User: The target is the flagellar secretion chaperone FliS from Bacillales: MAINNPYRTYQKQAVTTAKPEELTFMLYQGMVKFIRLSKMSLQNKNIEEAHSYNLRVQDILSELMVTLKQGNTIADHLLPIYDYMKYRLIEANLHKKLDLLEEVEGYAVELSETWSAAMKVNKTNN

The starting nanobody, numbered sequentially, is: EVQLVESGGGLVQAGGSLRLSCVASGITDGLYLMAWYRQPPGNERDWVATIGNRLTSYADSVKGRFTVSRDNAKNTLYLQMNSLEPEDTATYYCWDLPRRIWGQGTLVTVSS

Predicted complex (target, then binder):
Amino acid sequence: MAINNPYRTYQKQAVTTAKPEELTFMLYQGMVKFIRLSKMSLQNKNIEEAHSYNLRVQDILSELMVTLKQGNTIADHLLPIYDYMKYRLIEANLHKKLDLLEEVEGYAVELSETWSAAMKVNKTNN
Amino acid sequence: EVQLVESGGGLVQAGGSLRLSCVASGITDGLYLMAWYRQPPGNERDWVATIGNRLTSYADSVKGRFTVSRDNAKNTLYLQMNSLEPEDTATYYCWDLPRRIWGQGTLVTVSS
């Protein structure tokens, strides 16, 4: 039995009508959003909320790893990066480390900017 | 048009070092994620390292021996290869992830 996150299930259903690179970009944008919310919650000393947003990012990373295994060779080298990000997020939850969230935020922004550039190239080339 | 040109390959003894370069020409909007791959003789291309503005990542087989870096002002990637082993023998390619462009490759031969 899968543990349901109704919010996640709804977002996944809406995203599955998008093209593959758009799906990946939306997931990266979601990661940036939830990392920033996790940071804000931690700064406000709302530990439960901070951990909850962090777990949402971990779920997105798990989804990205599944999607990679389904055949985008341009992204196969990203698997170690996703795995490392998840590891650092687990550490951030365990130790309440804002700087670890900032580190992972930087990686998520990098991925988002790269895929935005990739989508621009694809649109220009047809 | 964007082109990638690798250089710095050659013949080196085991335990030696080489520094590869990849110059990206025709870039108008900067570098994003870039990667090094290698293709050993008679084998498929294997991922070596990835570098962006905020991250680096390495294949397990090269961690601690190889260092990837870049000079954004020159649109150039570097791969510093230390403690080379015969199994590092391959043609090394750089890859521009968002533009999906390969370079022509530079041959590295590591003799025992």

Model: All structures and binding effects here come from computation rather than measurement.

User: The nanobody's CDR3 residue L97 touches target H77, and P98 touches T114, A117 and A118. Which way do L97M and P98L together push binding?

Model: Sharply downward, the predictions say. M97 shifts to target L78, and L98 loses T114. The longer side chains may fit these helices poorly. The start remains the reference.

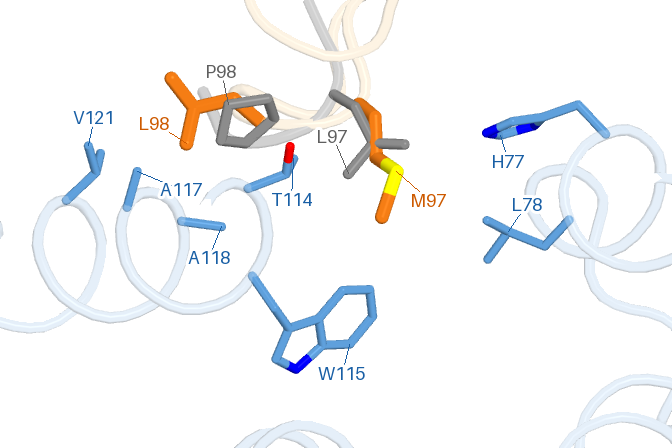
L97M and P98L near target H77, L78, T114 and A118, with old side chains gray, new ones orange and target residues blue. Each close-up shows one of several predicted models, with close polar atoms joined by dashes; a bond that most other predictions lack is treated as absent in the text.

User: In CDR2, S57 rests against target I81. Tell me what S57T with P98L does to affinity.

Model: It lowers predicted affinity. L98 adds target V121, but T57 only grazes Y84, and binder W47 and T50 lose H77. Neither substitution can be blamed alone.

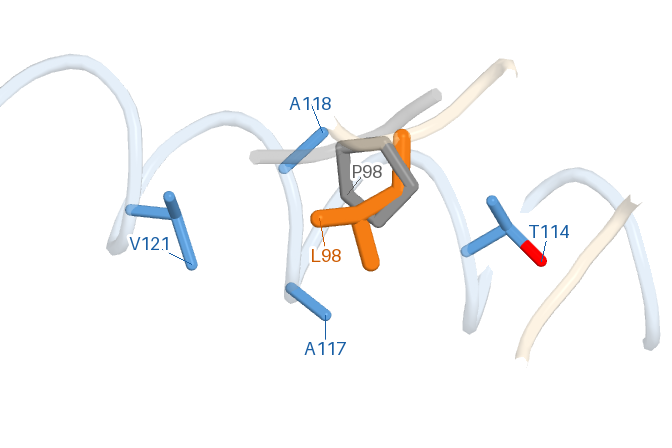
P98L beside target T114, A117, A118 and V121.

User: In CDR1, Y32 lies against target E113, T114 and A117. I can only fund improvements. Does Y32V qualify?

Model: No, predicted binding falls steeply. The candidate has no reliable placement, perhaps because valine cannot cover the surface the ring does.

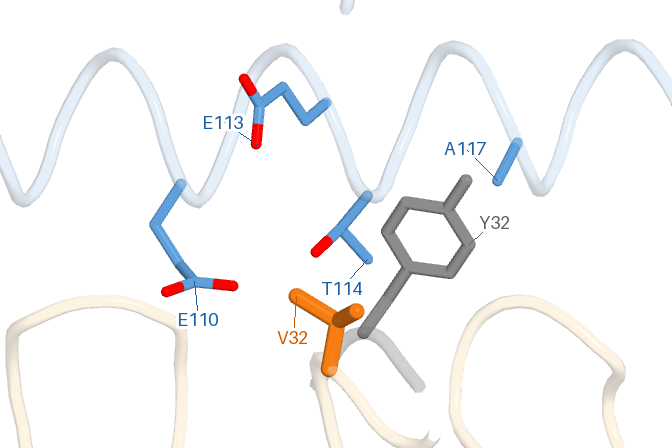
Y32V overlaid on the earlier pose, near target E113, T114 and A117.

User: In CDR2, G52 grazes target E110, L55 touches I81, Y107 and E110, and S57 touches I81. Would G52K, L55M and S57W give a firmer hold?

Model: No, a much weaker one is predicted. No dependable pose emerges, and the added bulk may crowd the loop.

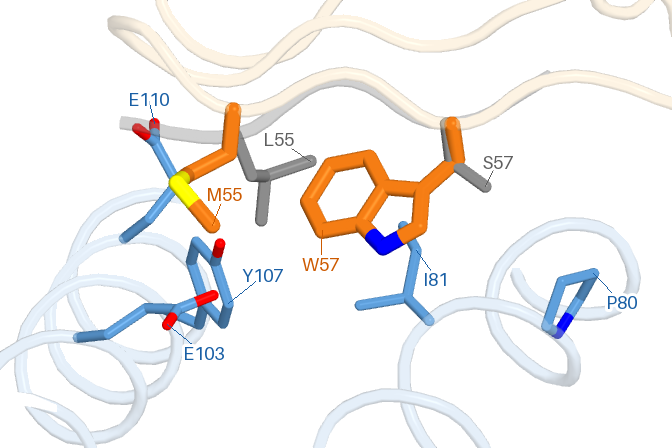
L55M and S57W overlaid on the earlier pose, near target I81, Y107 and E110.

User: Next come L55I, T56I and P98V. Binder L55 and P98 have the contacts just described, and T56 has no steady partner. In which direction does binding move?

Model: Upward in the model, making this the reference. I55 adds target L111 and a backbone hydrogen bond to E110, I56 forms a backbone hydrogen bond to Y107, and V98 adds V121. CDR1 gives up some contact. Beta-branched side chains may steady the loops while covering hydrophobic surface, though the credit cannot be divided.

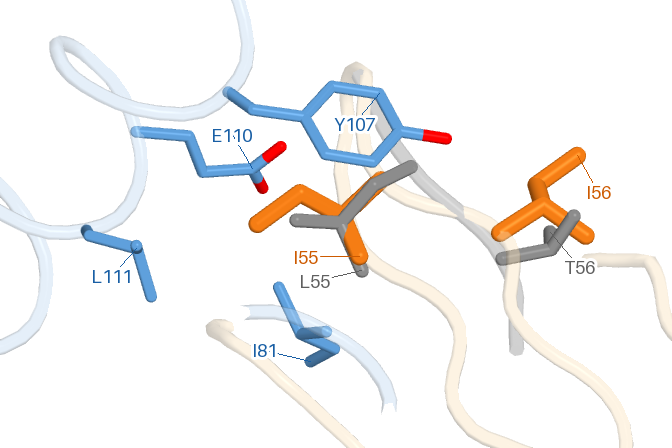
L55I and T56I beside target I81, Y107, E110 and L111.

User: Binder T50 touches target I81, L97 touches H77, and CDR3's R100 brushes N122. What do T50E, L97F and R100Y do to affinity?

Model: They are predicted to lower it. E50 adds target H77, F97 adds L78 and T114, and Y100 meets A118. These contacts don't explain the decline, though a charge beside hydrophobic I81 could be costly.

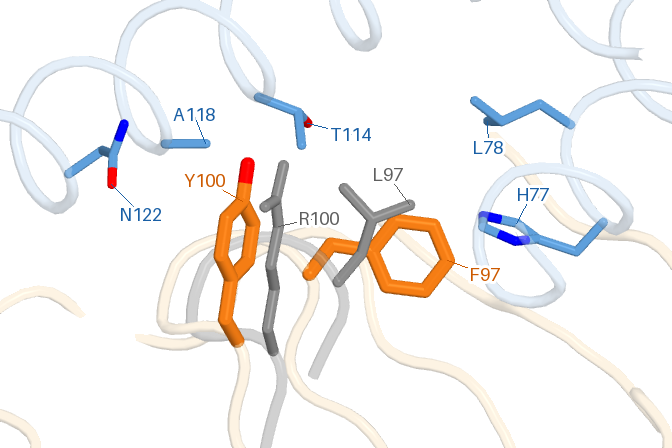
L97F and R100Y near target H77, L78, T114, A118 and N122.

User: Binder G52 skims target E110, and S57 skims P80 and I81. Does G52E with S57G earn a place in my budget?

Model: It doesn't; computed binding drops sharply, and the placement is uncertain. Glutamate might crowd or repel target E110, while glycine at 57 could loosen the loop.

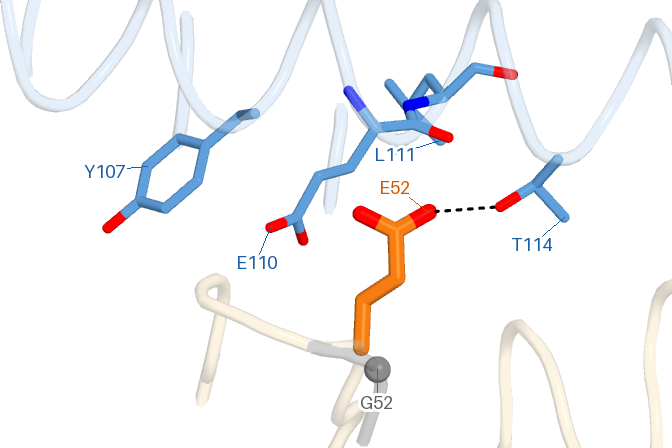
G52E near target Y107, E110, L111 and T114.

User: Binder T50 touches target I81, G52 lies by E110, and V98 meets T114, A117, A118 and V121. Would T50S, G52K and V98L grip more firmly?

Model: No, far less firmly, by prediction. With no trustworthy pose the cause is unclear, although both G52K and leucine at 98 appear in earlier weaker candidates.

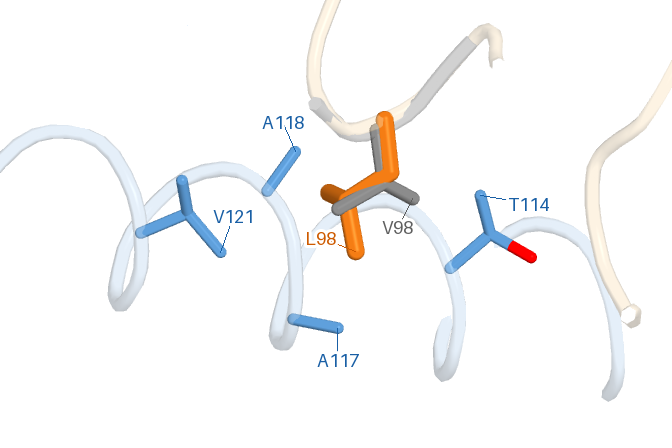
V98L overlaid on the earlier pose, near target T114, A117, A118 and V121.

User: Binder I55 contacts target I81, Y107, E110 and L111. Where does I55Y send binding?

Model: Steeply downward, as modelled. Y55 keeps target I81 and Y107 but loses L111 and E110, including the backbone hydrogen bond. The ring is probably too large to settle where isoleucine does.

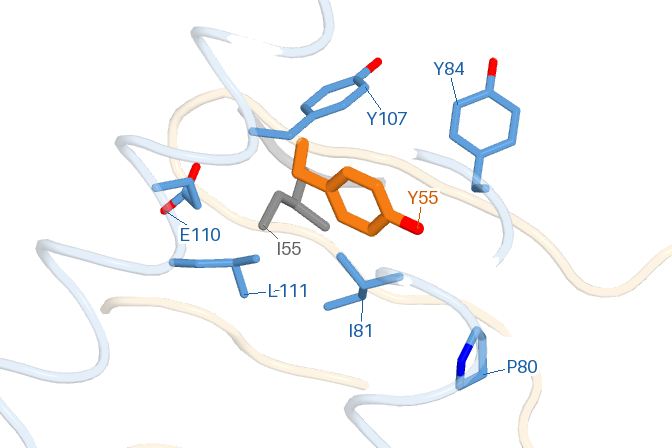
I55Y beside target I81, Y107, E110 and L111.

User: In CDR1, L33 lightly contacts target E110, L111 and T114, while L97 touches H77. Tell me how L33A with L97M affects affinity.

Model: Expected affinity falls greatly, and no convincing pose forms. Alanine may leave a gap, but L97M could also be responsible.

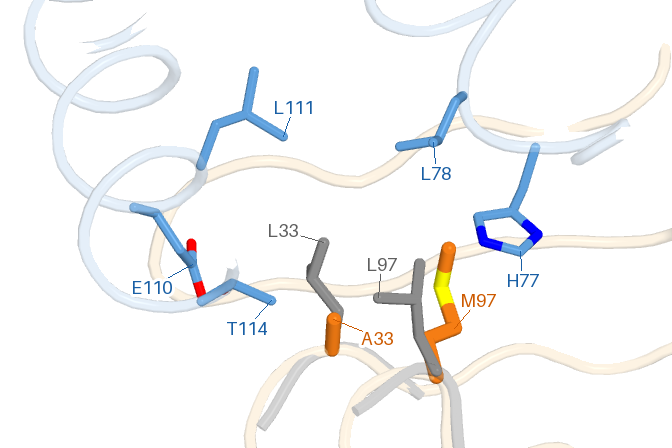
L33A and L97M overlaid on the earlier pose, near target H77, E110, L111 and T114.

User: Binder S57 makes only glancing contact with target P80 and I81. Is S57L worth funding?

Model: It is; predicted binding rises, and this becomes the reference. L57 settles against target I81 and Y84, a greasy patch that likely suits leucine better than small, polar serine. Binder Y37, W95 and W102 gain contact with H77 as W47 and L97 lose it.

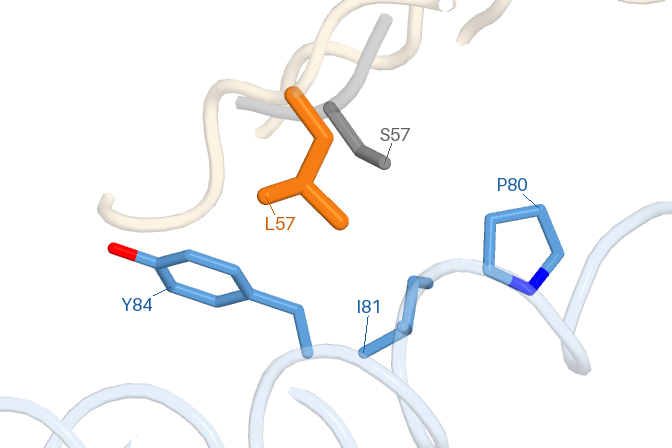
S57L beside target P80, I81 and Y84.

User: Binder G52 still just brushes target E110. Would G52S alone hold the target more firmly?

Model: No, less firmly in the prediction. S52 hydrogen-bonds to target E110, but binder I55 loses its contact and backbone hydrogen bond there. Even a small side chain seems to disturb this loop.

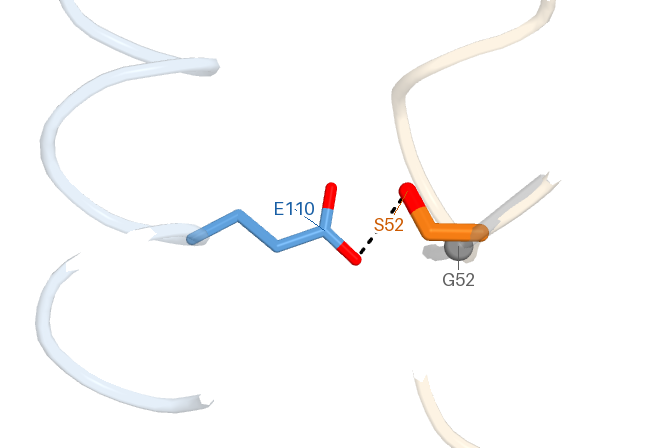
G52S beside target E110.

User: Binder L57 touches target I81 and Y84, and L97 now touches L78. Which way do L57V and L97I move binding?

Model: Upward, computationally, so both enter the reference. V57 keeps target I81 and Y84, and I97 meets H77. Binder L33 and T50 gain I81, and I56 regains its backbone hydrogen bond to Y107. The compact, branched pair may let neighboring residues seat better.

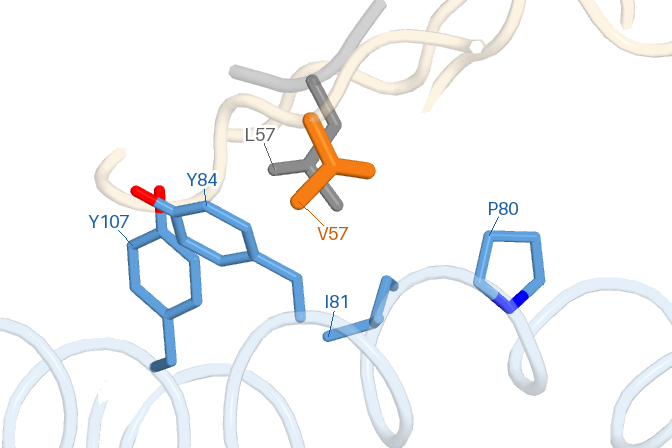
L57V beside target P80, I81, Y84 and Y107.

User: In CDR2, G52 skims target E110, while R54 touches G106 and has a backbone hydrogen bond to E110. CDR3's R99 has no steady partner. What do G52R, R54Y and R99L do to affinity?

Model: They cut predicted affinity severely and leave the pose unresolved. Replacing glycine 52 is again a suspect, though not isolated here.

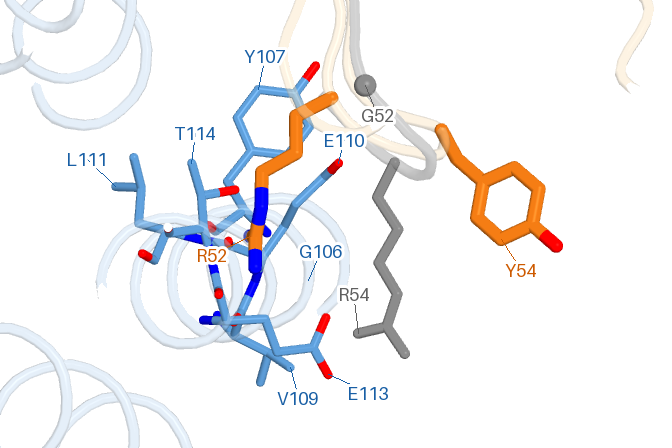
G52R and R54Y overlaid on the earlier pose, near target G106, Y107 and E110.

User: In CDR2, N53 makes a backbone hydrogen bond to target E110. Does N53Y qualify for my budget?

Model: No, modelled binding goes down. The nanobody adopts a different pose, with Y53 against target Y87 and forming a backbone hydrogen bond to D83. The ring may be hard to accommodate in the earlier arrangement.

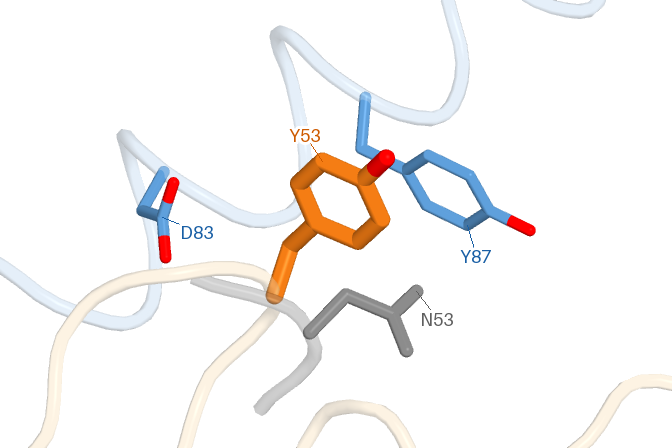
N53Y near target D83 and Y87, with the old binder overlaid on the new pose.

User: Binder N53 bonds to target E110, V57 touches I81 and Y84, and CDR3's W95 touches and hydrogen-bonds to H77. Would N53H, V57M and W95Q tighten the hold?

Model: No, it is predicted to loosen greatly. H53 and Q95 keep those interactions, and M57 adds target P80 and Y107, while binder T50 loses I81. The contacts don't account for so large a drop.

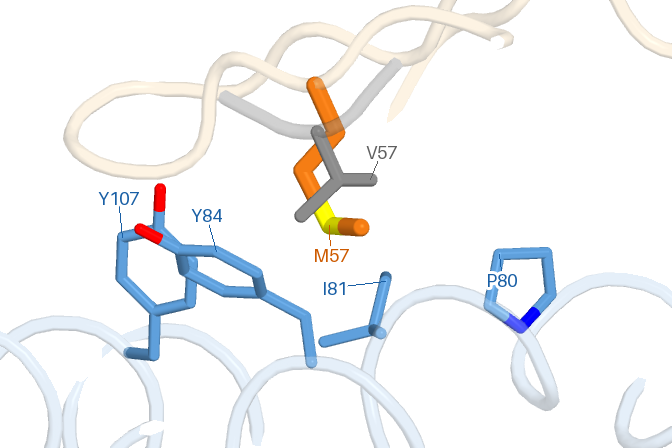
V57M beside target P80, I81, Y84 and Y107.

User: Which design comes out best overall?

Model: The reference carrying L55I, T56I, S57V, L97I and P98V, predicted to bind far better than the start, with a confidently modelled interface: EVQLVESGGGLVQAGGSLRLSCVASGITDGLYLMAWYRQPPGNERDWVATIGNRIIVYADSVKGRFTVSRDNAKNTLYLQMNSLEPEDTATYYCWDIVRRIWGQGTLVTVSS

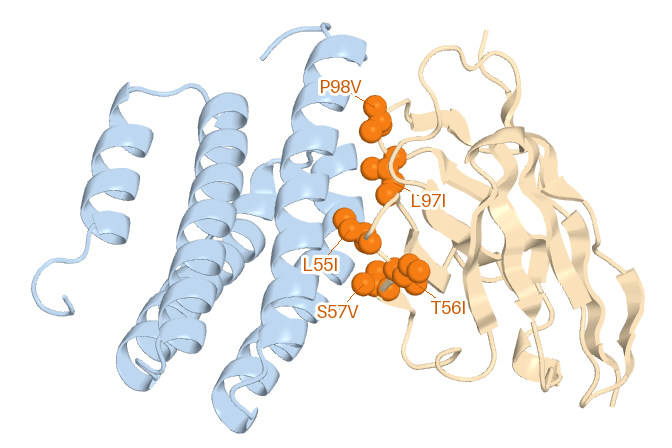
The final complex, with the target pale blue, the binder pale orange and side chains that differ from the start as orange spheres.

User: What does this target want from a binder?

Model: The predictions favor compact, branched hydrophobic side chains against its helices. In CDR2, that means I55 against target I81, Y107, E110 and L111, and valine or leucine at 57 against I81 and Y84. Binder positions 53 to 55 make backbone hydrogen bonds to target E110, and I56 makes one to Y107.

In CDR3, they favor I97 against target H77 and V98 against A117, A118 and V121, although neither substitution appears alone. Binder Y37 and W95 hydrogen-bond to H77, and L33 covers I81 and T114.

They also favor keeping the binder's Y32 and G52 and avoiding tyrosine at 53 or 55. Methionine at 97 and leucine at 98 appear only in weaker candidates, always alongside other substitutions. Extra contacts alone do not ensure better predicted binding, particularly when they displace the CDR2 backbone bond between I55 and target E110.